# Reshaping a nanobody against a GntR family regulator

The target was a GntR family transcriptional regulator from Phytoactinopolyspora, possibly just one domain of it: MVIPKFDPHADEPGYLYMKLADHVASYIETGDLVPGSRLPGEEEFAAQHDVSVGTVRRATDELRERGLVVTLPAKGTYIVNPDRKPSATREPTSREP

The starting binder was a 124-residue nanobody: QVQLQESGGGLEQAGDSLRLSCAASGLPVRLFAMGWFRQAPGKEREFVAYIEPVFGDTYYTNSVKGRFTISRDNAKNTVYLQMNSLKPEDTAVYYCARIRRGETDGSPLYYSYWGQGTQVTVSS

Predicted structure:
Amino acid sequence: MVIPKFDPHADEPGYLYMKLADHVASYIETGDLVPGSRLPGEEEFAAQHDVSVGTVRRATDELRERGLVVTLPAKGTYIVNPDRKPSATREPTSREP
Amino acid sequence: QVQLQESGGGLEQAGDSLRLSCAASGLPVRLFAMGWFRQAPGKEREFVAYIEPVFGDTYYTNSVKGRFTISRDNAKNTVYLQMNSLKPEDTAVYYCARIRRGETDGSPLYYSYWGQGTQVTVSS
């Protein structure tokens, strides 16, 4: 199956990184991107989607802000694995307002 | 354009239940961390609850844990806050928002794309 890439040359520059982030999030939701797997490096990811490295970096930051990926120093960026998260009863209430 | 519209507030008695709704347009709530904040008169806005994207894990501030439940209906693109065992201390304007997380565990929660809020008043 060939999944079409979105058009990186659209005249909506303020939305490109959000569209890429939503694209990735949707494949995590369907299970096409496996929880716990590693995203490609920024240069490889940019080439795969015909976008700038800056766009990939902003999209990755967006996914991190949503809680869908985590960056491990010297290891890379990984899709969050819900089976390895602390239990839902470990809410961070003591460290949040 | 993102719009969030809160509804379902009202005047209740202590011990009553109430369900708030947040209808969203311009973002699919299933793909974002969504949450509720509240602001009582003369106080700063405080975090109440949020639900994570995709897998739907939930988090609550201590004062509402066990009494409030956040949920969502992805088909209606709507986030809910079920409030049980209401207390006068729950009196506030309630806001729905997209939650943003910092880079590290324990970082402050941030919010964006919030509406006008809905008033909840709980009398003793």

The site took in two helical stretches of the target, M18 to E29 and E62 to R66, along with nearby loops and the C-terminal tail. Acidic side chains lay beside hydrophobic ones such as M18, I28 and L68. The nanobody's CDR1 loop bridged the helices, CDR2 lay against the target's L68, P82 and K85, and CDR3 brought arginines to its E62 and E65.

The structures here were computed rather than measured, so every effect on binding is a prediction. Numbering is sequential along each chain and follows no antibody scheme. Each mutant was built on, and compared with, the best design so far, called the template.

## A33Y

With A33Y in CDR1, the modelled interaction got weaker. The alanine had only grazed the target's R66, and the mutant could not be placed reliably. A tyrosine ring may have needed more room than this spot offered.

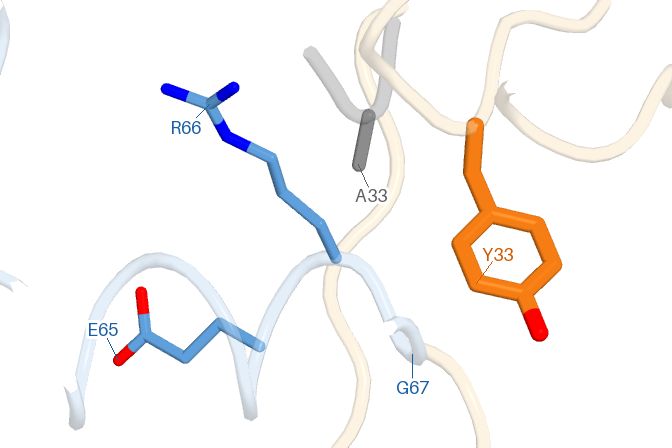
A33Y beside target residues E65, R66 and G67, with the old side chain in gray, the new one in orange and the target in blue. Dashes in these pictures mark polar contacts in a single prediction; the description keeps to bonds found in a majority of the models.

## L31Q/A33N

The CDR1 pair L31Q/A33N was expected to reduce affinity. L31 had rested against the target's A25 while its backbone hydrogen-bonded to R66. Both swaps put polar amides in place of hydrocarbon, but no dependable complex emerged to show which mattered.

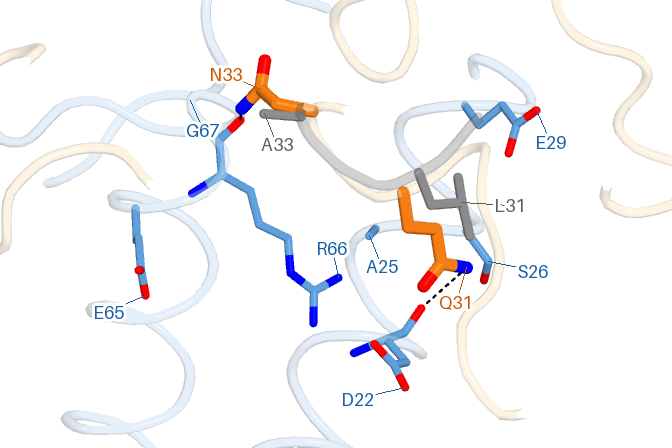
L31Q/A33N with target residues including A25, E29 and R66.

## L31E/F55L

Combining L31E in CDR1 with F55L in CDR2 weakened the modelled interaction. The mutant's position was uncertain, leaving two plausible causes. Glutamate would bring negative charge near the target's D22 and E29, while leucine might cover its I28 and P82 less well than the F55 ring had.

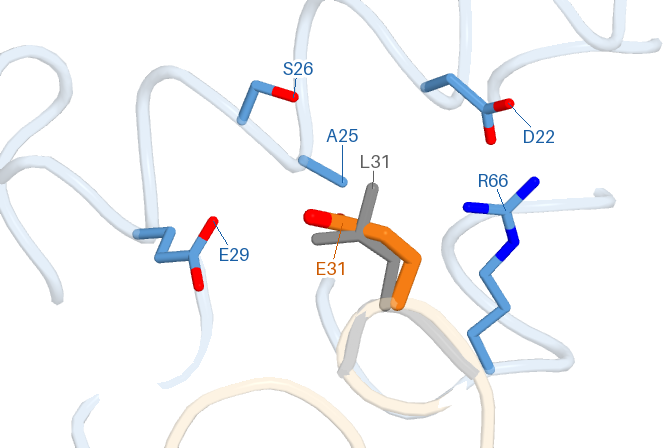
L31E laid onto the earlier design's pose, near target residues D22, A25 and E29.

## L31M

On its own, L31M was expected to reduce affinity. Methionine kept the position hydrophobic, yet the nanobody found no convincing fit. Greasiness alone was apparently not enough beside the target's A25, and side-chain shape may have mattered too.

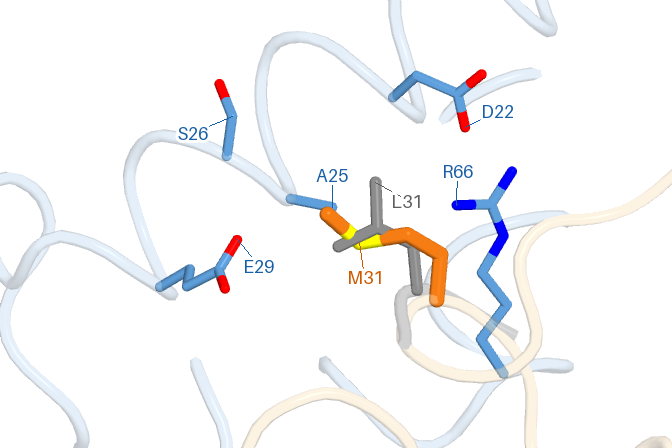
L31M near target residues D22, A25, S26 and E29.

## R98K

The modelled interaction got weaker with R98K in CDR3. Arginine had formed a salt bridge with the target's E62, despite lying near the like charge of target R66. Lysine kept the charge but left the binding geometry unresolved, suggesting that arginine's reach or broad hydrogen-bonding head counted here.

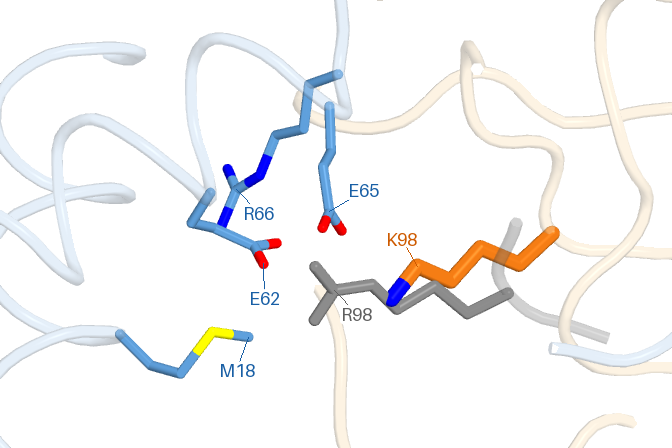
R98K among target residues M18, E62, E65 and R66.

## G106V

G106V, further along CDR3, made the modelled interaction weaker. The glycine had no lasting contact with the target, and the mutant had no reliable placement, so contacts did not explain the result. Branched valine may have disfavored a loop shape that glycine allowed.

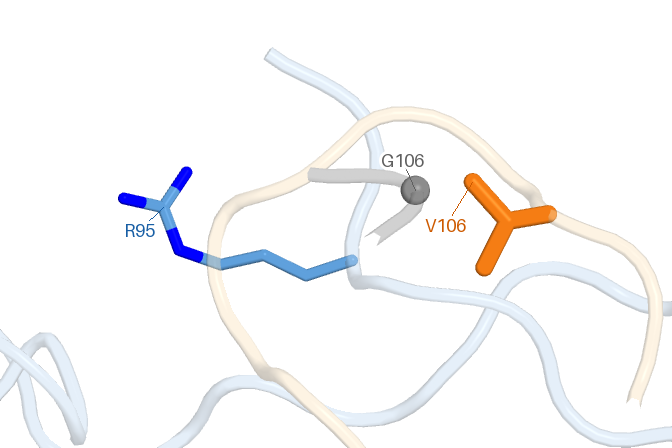
G106V with the target's R95.

## L31Y

With L31Y in CDR1, the modelled interaction got much stronger. Where leucine had leaned on the target's A25, tyrosine spread across D22, A25 and S26 and hydrogen-bonded to E29. A broad ring with a polar tip seemed to suit this helix face in a way that flexible methionine had not.

The backbone hydrogen bond to target R66 disappeared, as did binder P53's contact with that residue, while binder R45 gained a salt bridge to target E96. This mutant became the template.

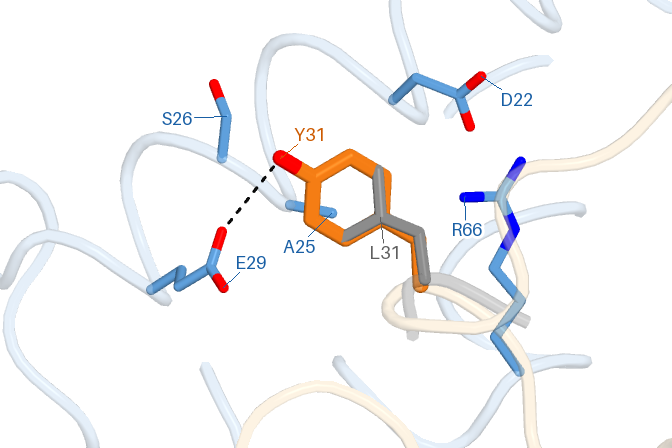
L31Y with target residues D22, A25, S26, E29 and R66.

## F32L/F55T

F32L/F55T, spanning CDR1 and CDR2, was expected to reduce affinity sharply. F32 had sat against the target's M18 and R66, and F55 against its I28, P35 and P82. Removing both rings probably stripped packing from both patches, though no trustworthy complex was available to confirm it.

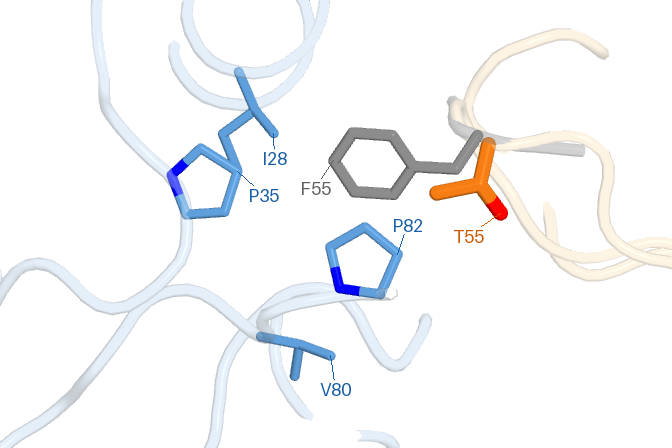
F55T laid onto the earlier design's pose, near target residues I28, P35, V80 and P82.

## Y110V

The CDR3 swap Y110V weakened the modelled interaction. Tyrosine had lain against P97 in the target's tail, whereas valine met R95. Binder R100 also lost its salt bridge to target E65, so the cost may have extended beyond the missing contact between ring and proline.

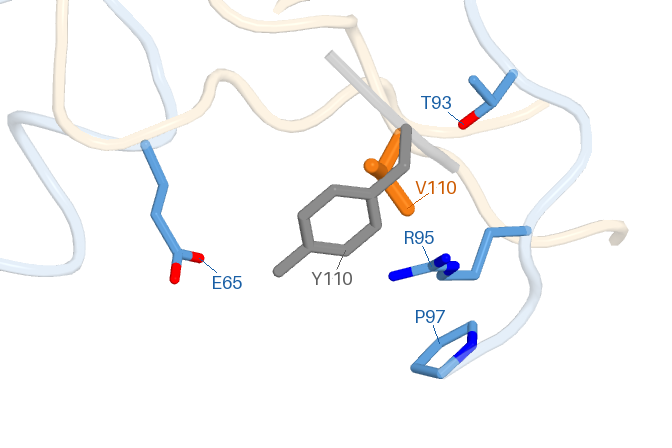
Y110V with target residues E65, T93, R95 and P97.

## R100F

A much weaker modelled interaction followed R100F in CDR3. The arginine had paired with the target's E65, and without it the nanobody could not be positioned with confidence. Phenylalanine offers a carboxylate neither a positive charge nor a conventional hydrogen bond, a likely reason for the drop.

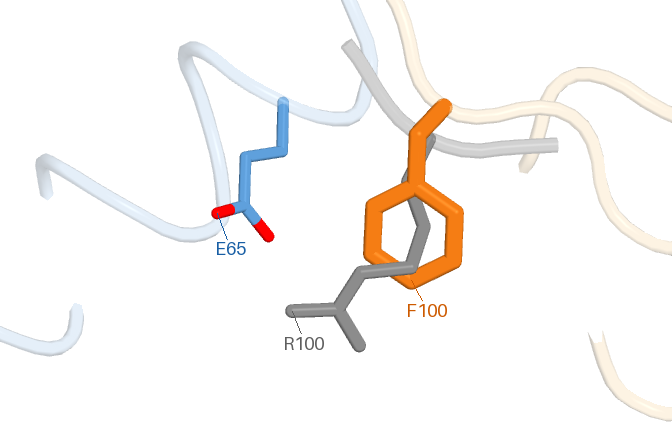
R100F beside the target's E65.

## L109T

L109T in CDR3 was expected to reduce affinity. Leucine had nestled against the target's P92, with its backbone hydrogen-bonded to T93, but threonine merely brushed T93 and R95. Binder P108 picked up contact with P92, while binder Y59 lost a hydrogen bond to target K85. The shorter, more polar side chain seemed less able to hold the tail.

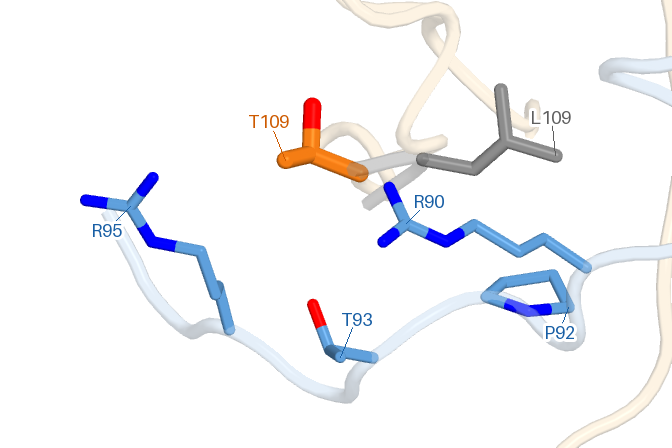
L109T near target residues R90, P92, T93 and R95.

## P53A/R101V

Together, P53A in CDR2 and R101V in CDR3 made the modelled interaction stronger. Alanine touched the target's L68, as proline had. Valine kept both the packing and the backbone-to-backbone hydrogen bond with target E65, but gave up contact with G67.

Elsewhere, binder Y110 gained contact with target E96, while the links from binder R45 to E96 and from binder Y59 to target K85 were lost. These shifts did not clearly explain the gain, and neither swap was tested alone. Both joined L31Y in the template.

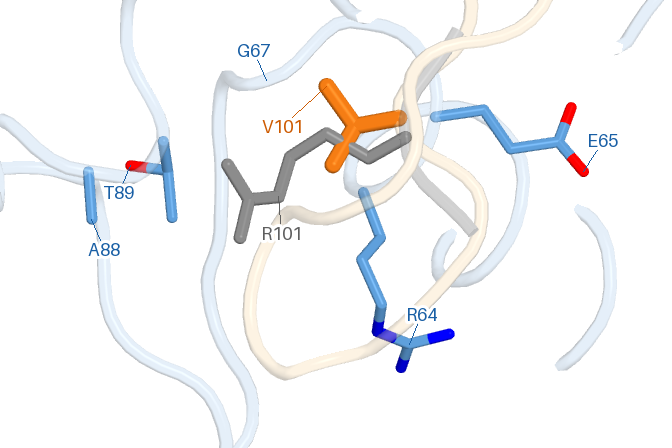
R101V with target residues including R64, E65 and G67.

## F32L/R100F

The modelled interaction got far weaker with F32L/R100F. This pair removed the ring lying on the target's M18 and R66 along with the salt bridge to its E65, and no clear binding arrangement emerged. R100F had been very costly alone on the previous template, so the share due to F32L remained unknown.

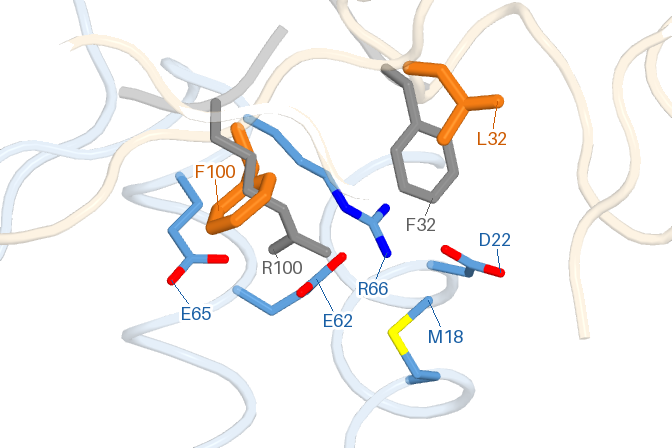
F32L/R100F laid onto the earlier design's pose, near target residues M18, E65 and R66.

## F32Y

Adding a hydroxyl through F32Y was expected to reduce affinity. Tyrosine kept the contacts with the target's M18 and R66 and even added a hydrogen bond to R66. Binder V101 gained contact with target G67, but binder Y50 lost its packing against target P92. The new bond may not have repaid that loss, or the cost of taking the hydroxyl out of water.

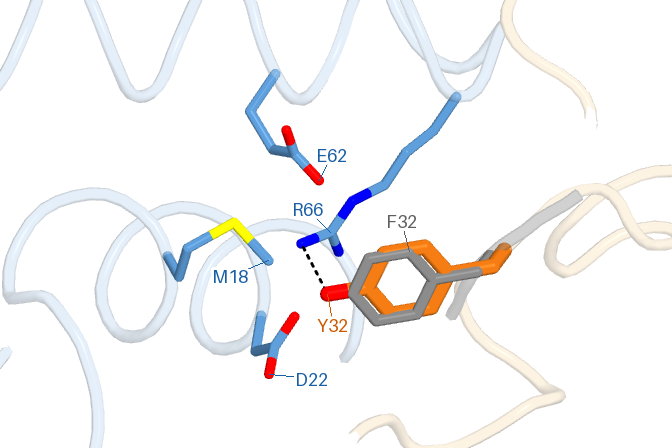
F32Y among target residues M18, D22, E62 and R66.

## P108V

P108V in CDR3 left predicted affinity essentially unchanged. Proline had only skimmed the target's T93, and valine made no persistent contact, so little seemed to be at stake. A backbone hydrogen bond appeared from binder V101 to target R64, without evident benefit. The template kept its proline.

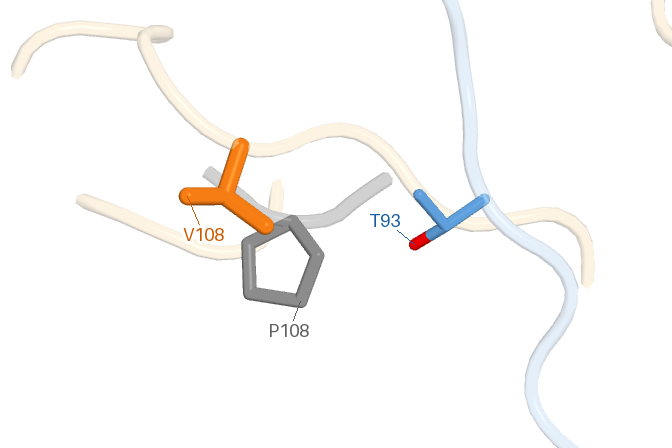
P108V beside the target's T93.

## D105W/L109N

The CDR3 pair D105W/L109N was expected to reduce affinity greatly. D105 had made no stable contact, whereas L109 had pressed against the target's P92. A polar residue at 109 may have hurt as threonine had, but the mutant's placement was uncertain, and the bulky tryptophan could also have been responsible.

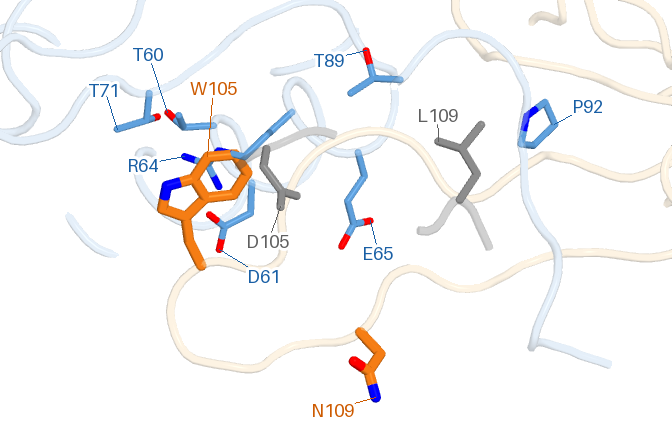
D105W/L109N laid onto the earlier design's pose, with target residues including R64, E65 and P92.

## Y111A

With Y111A in CDR3, the modelled interaction got stronger. Tyrosine had touched and hydrogen-bonded to the target's S94, while alanine instead formed a backbone-to-backbone hydrogen bond with T93. In the nanobody framework, F37 gained contact with target T93 and S94, and W114 with S94. Removing the ring apparently let the tail settle against the framework, and the swap was kept.

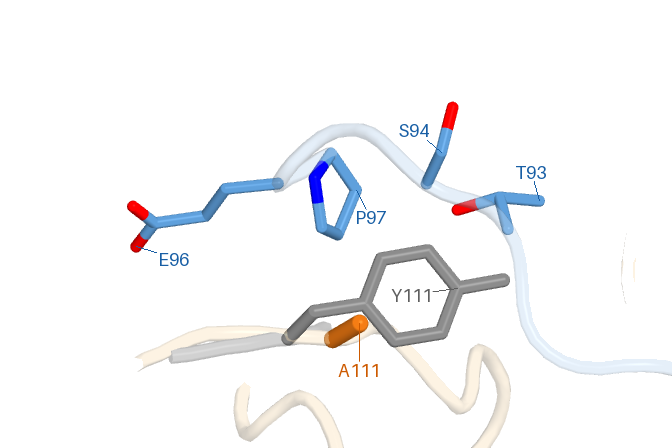
Y111A with target residues T93, S94, E96 and P97.

## L31Y/P53A/R101V/Y111A

The best design carried these four swaps. Its interface was confidently predicted, and its modelled interaction was much stronger than the starting nanobody's.

Its sequence was: QVQLQESGGGLEQAGDSLRLSCAASGLPVRYFAMGWFRQAPGKEREFVAYIEAVFGDTYYTNSVKGRFTISRDNAKNTVYLQMNSLKPEDTAVYYCARIRVGETDGSPLYASYWGQGTQVTVSS

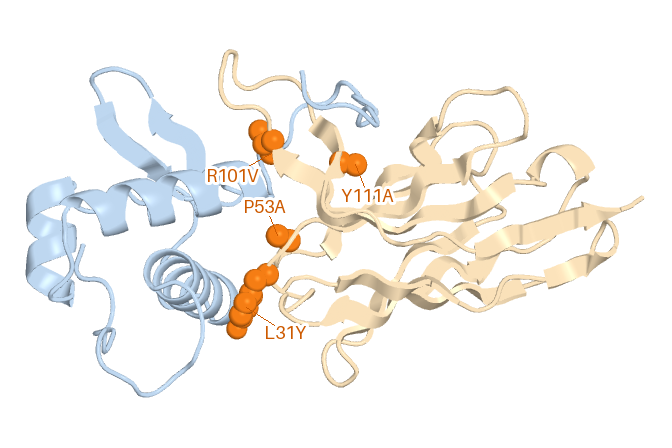
The whole final complex, with the target in pale blue, the binder in pale orange and the side chains changed by L31Y/P53A/R101V/Y111A as orange spheres.

## What this target wants from a binder

Around the target's M18 to E29 helix, the predictions favor aromatic side chains on the binder. Y31 covers target D22, A25 and S26, and F32 meets M18 and R66. F55 rests on target I28 and P82, though it was only ever changed alongside another residue.

For the target's acidic residues, they favor binder arginines: R98 facing E62 and E65, and R100 facing E65. The untested R30 also pairs with target E29. Binder position 101 hydrogen-bonds through its backbone, and valine was favored there in combination with A53.

Along the target's tail, they favor a hydrophobic binder L109 against P92 and an aromatic Y110 against E96 and P97. A small residue at 111 appears to let the tail reach framework F37 and W114.

The models argue against replacing the binder's R100 with phenylalanine, R98 with lysine, or L109 with a polar residue. They also disfavor added bulk at A33 and G106, and a hydroxyl on F32, where an extra hydrogen bond still came with weaker predicted binding.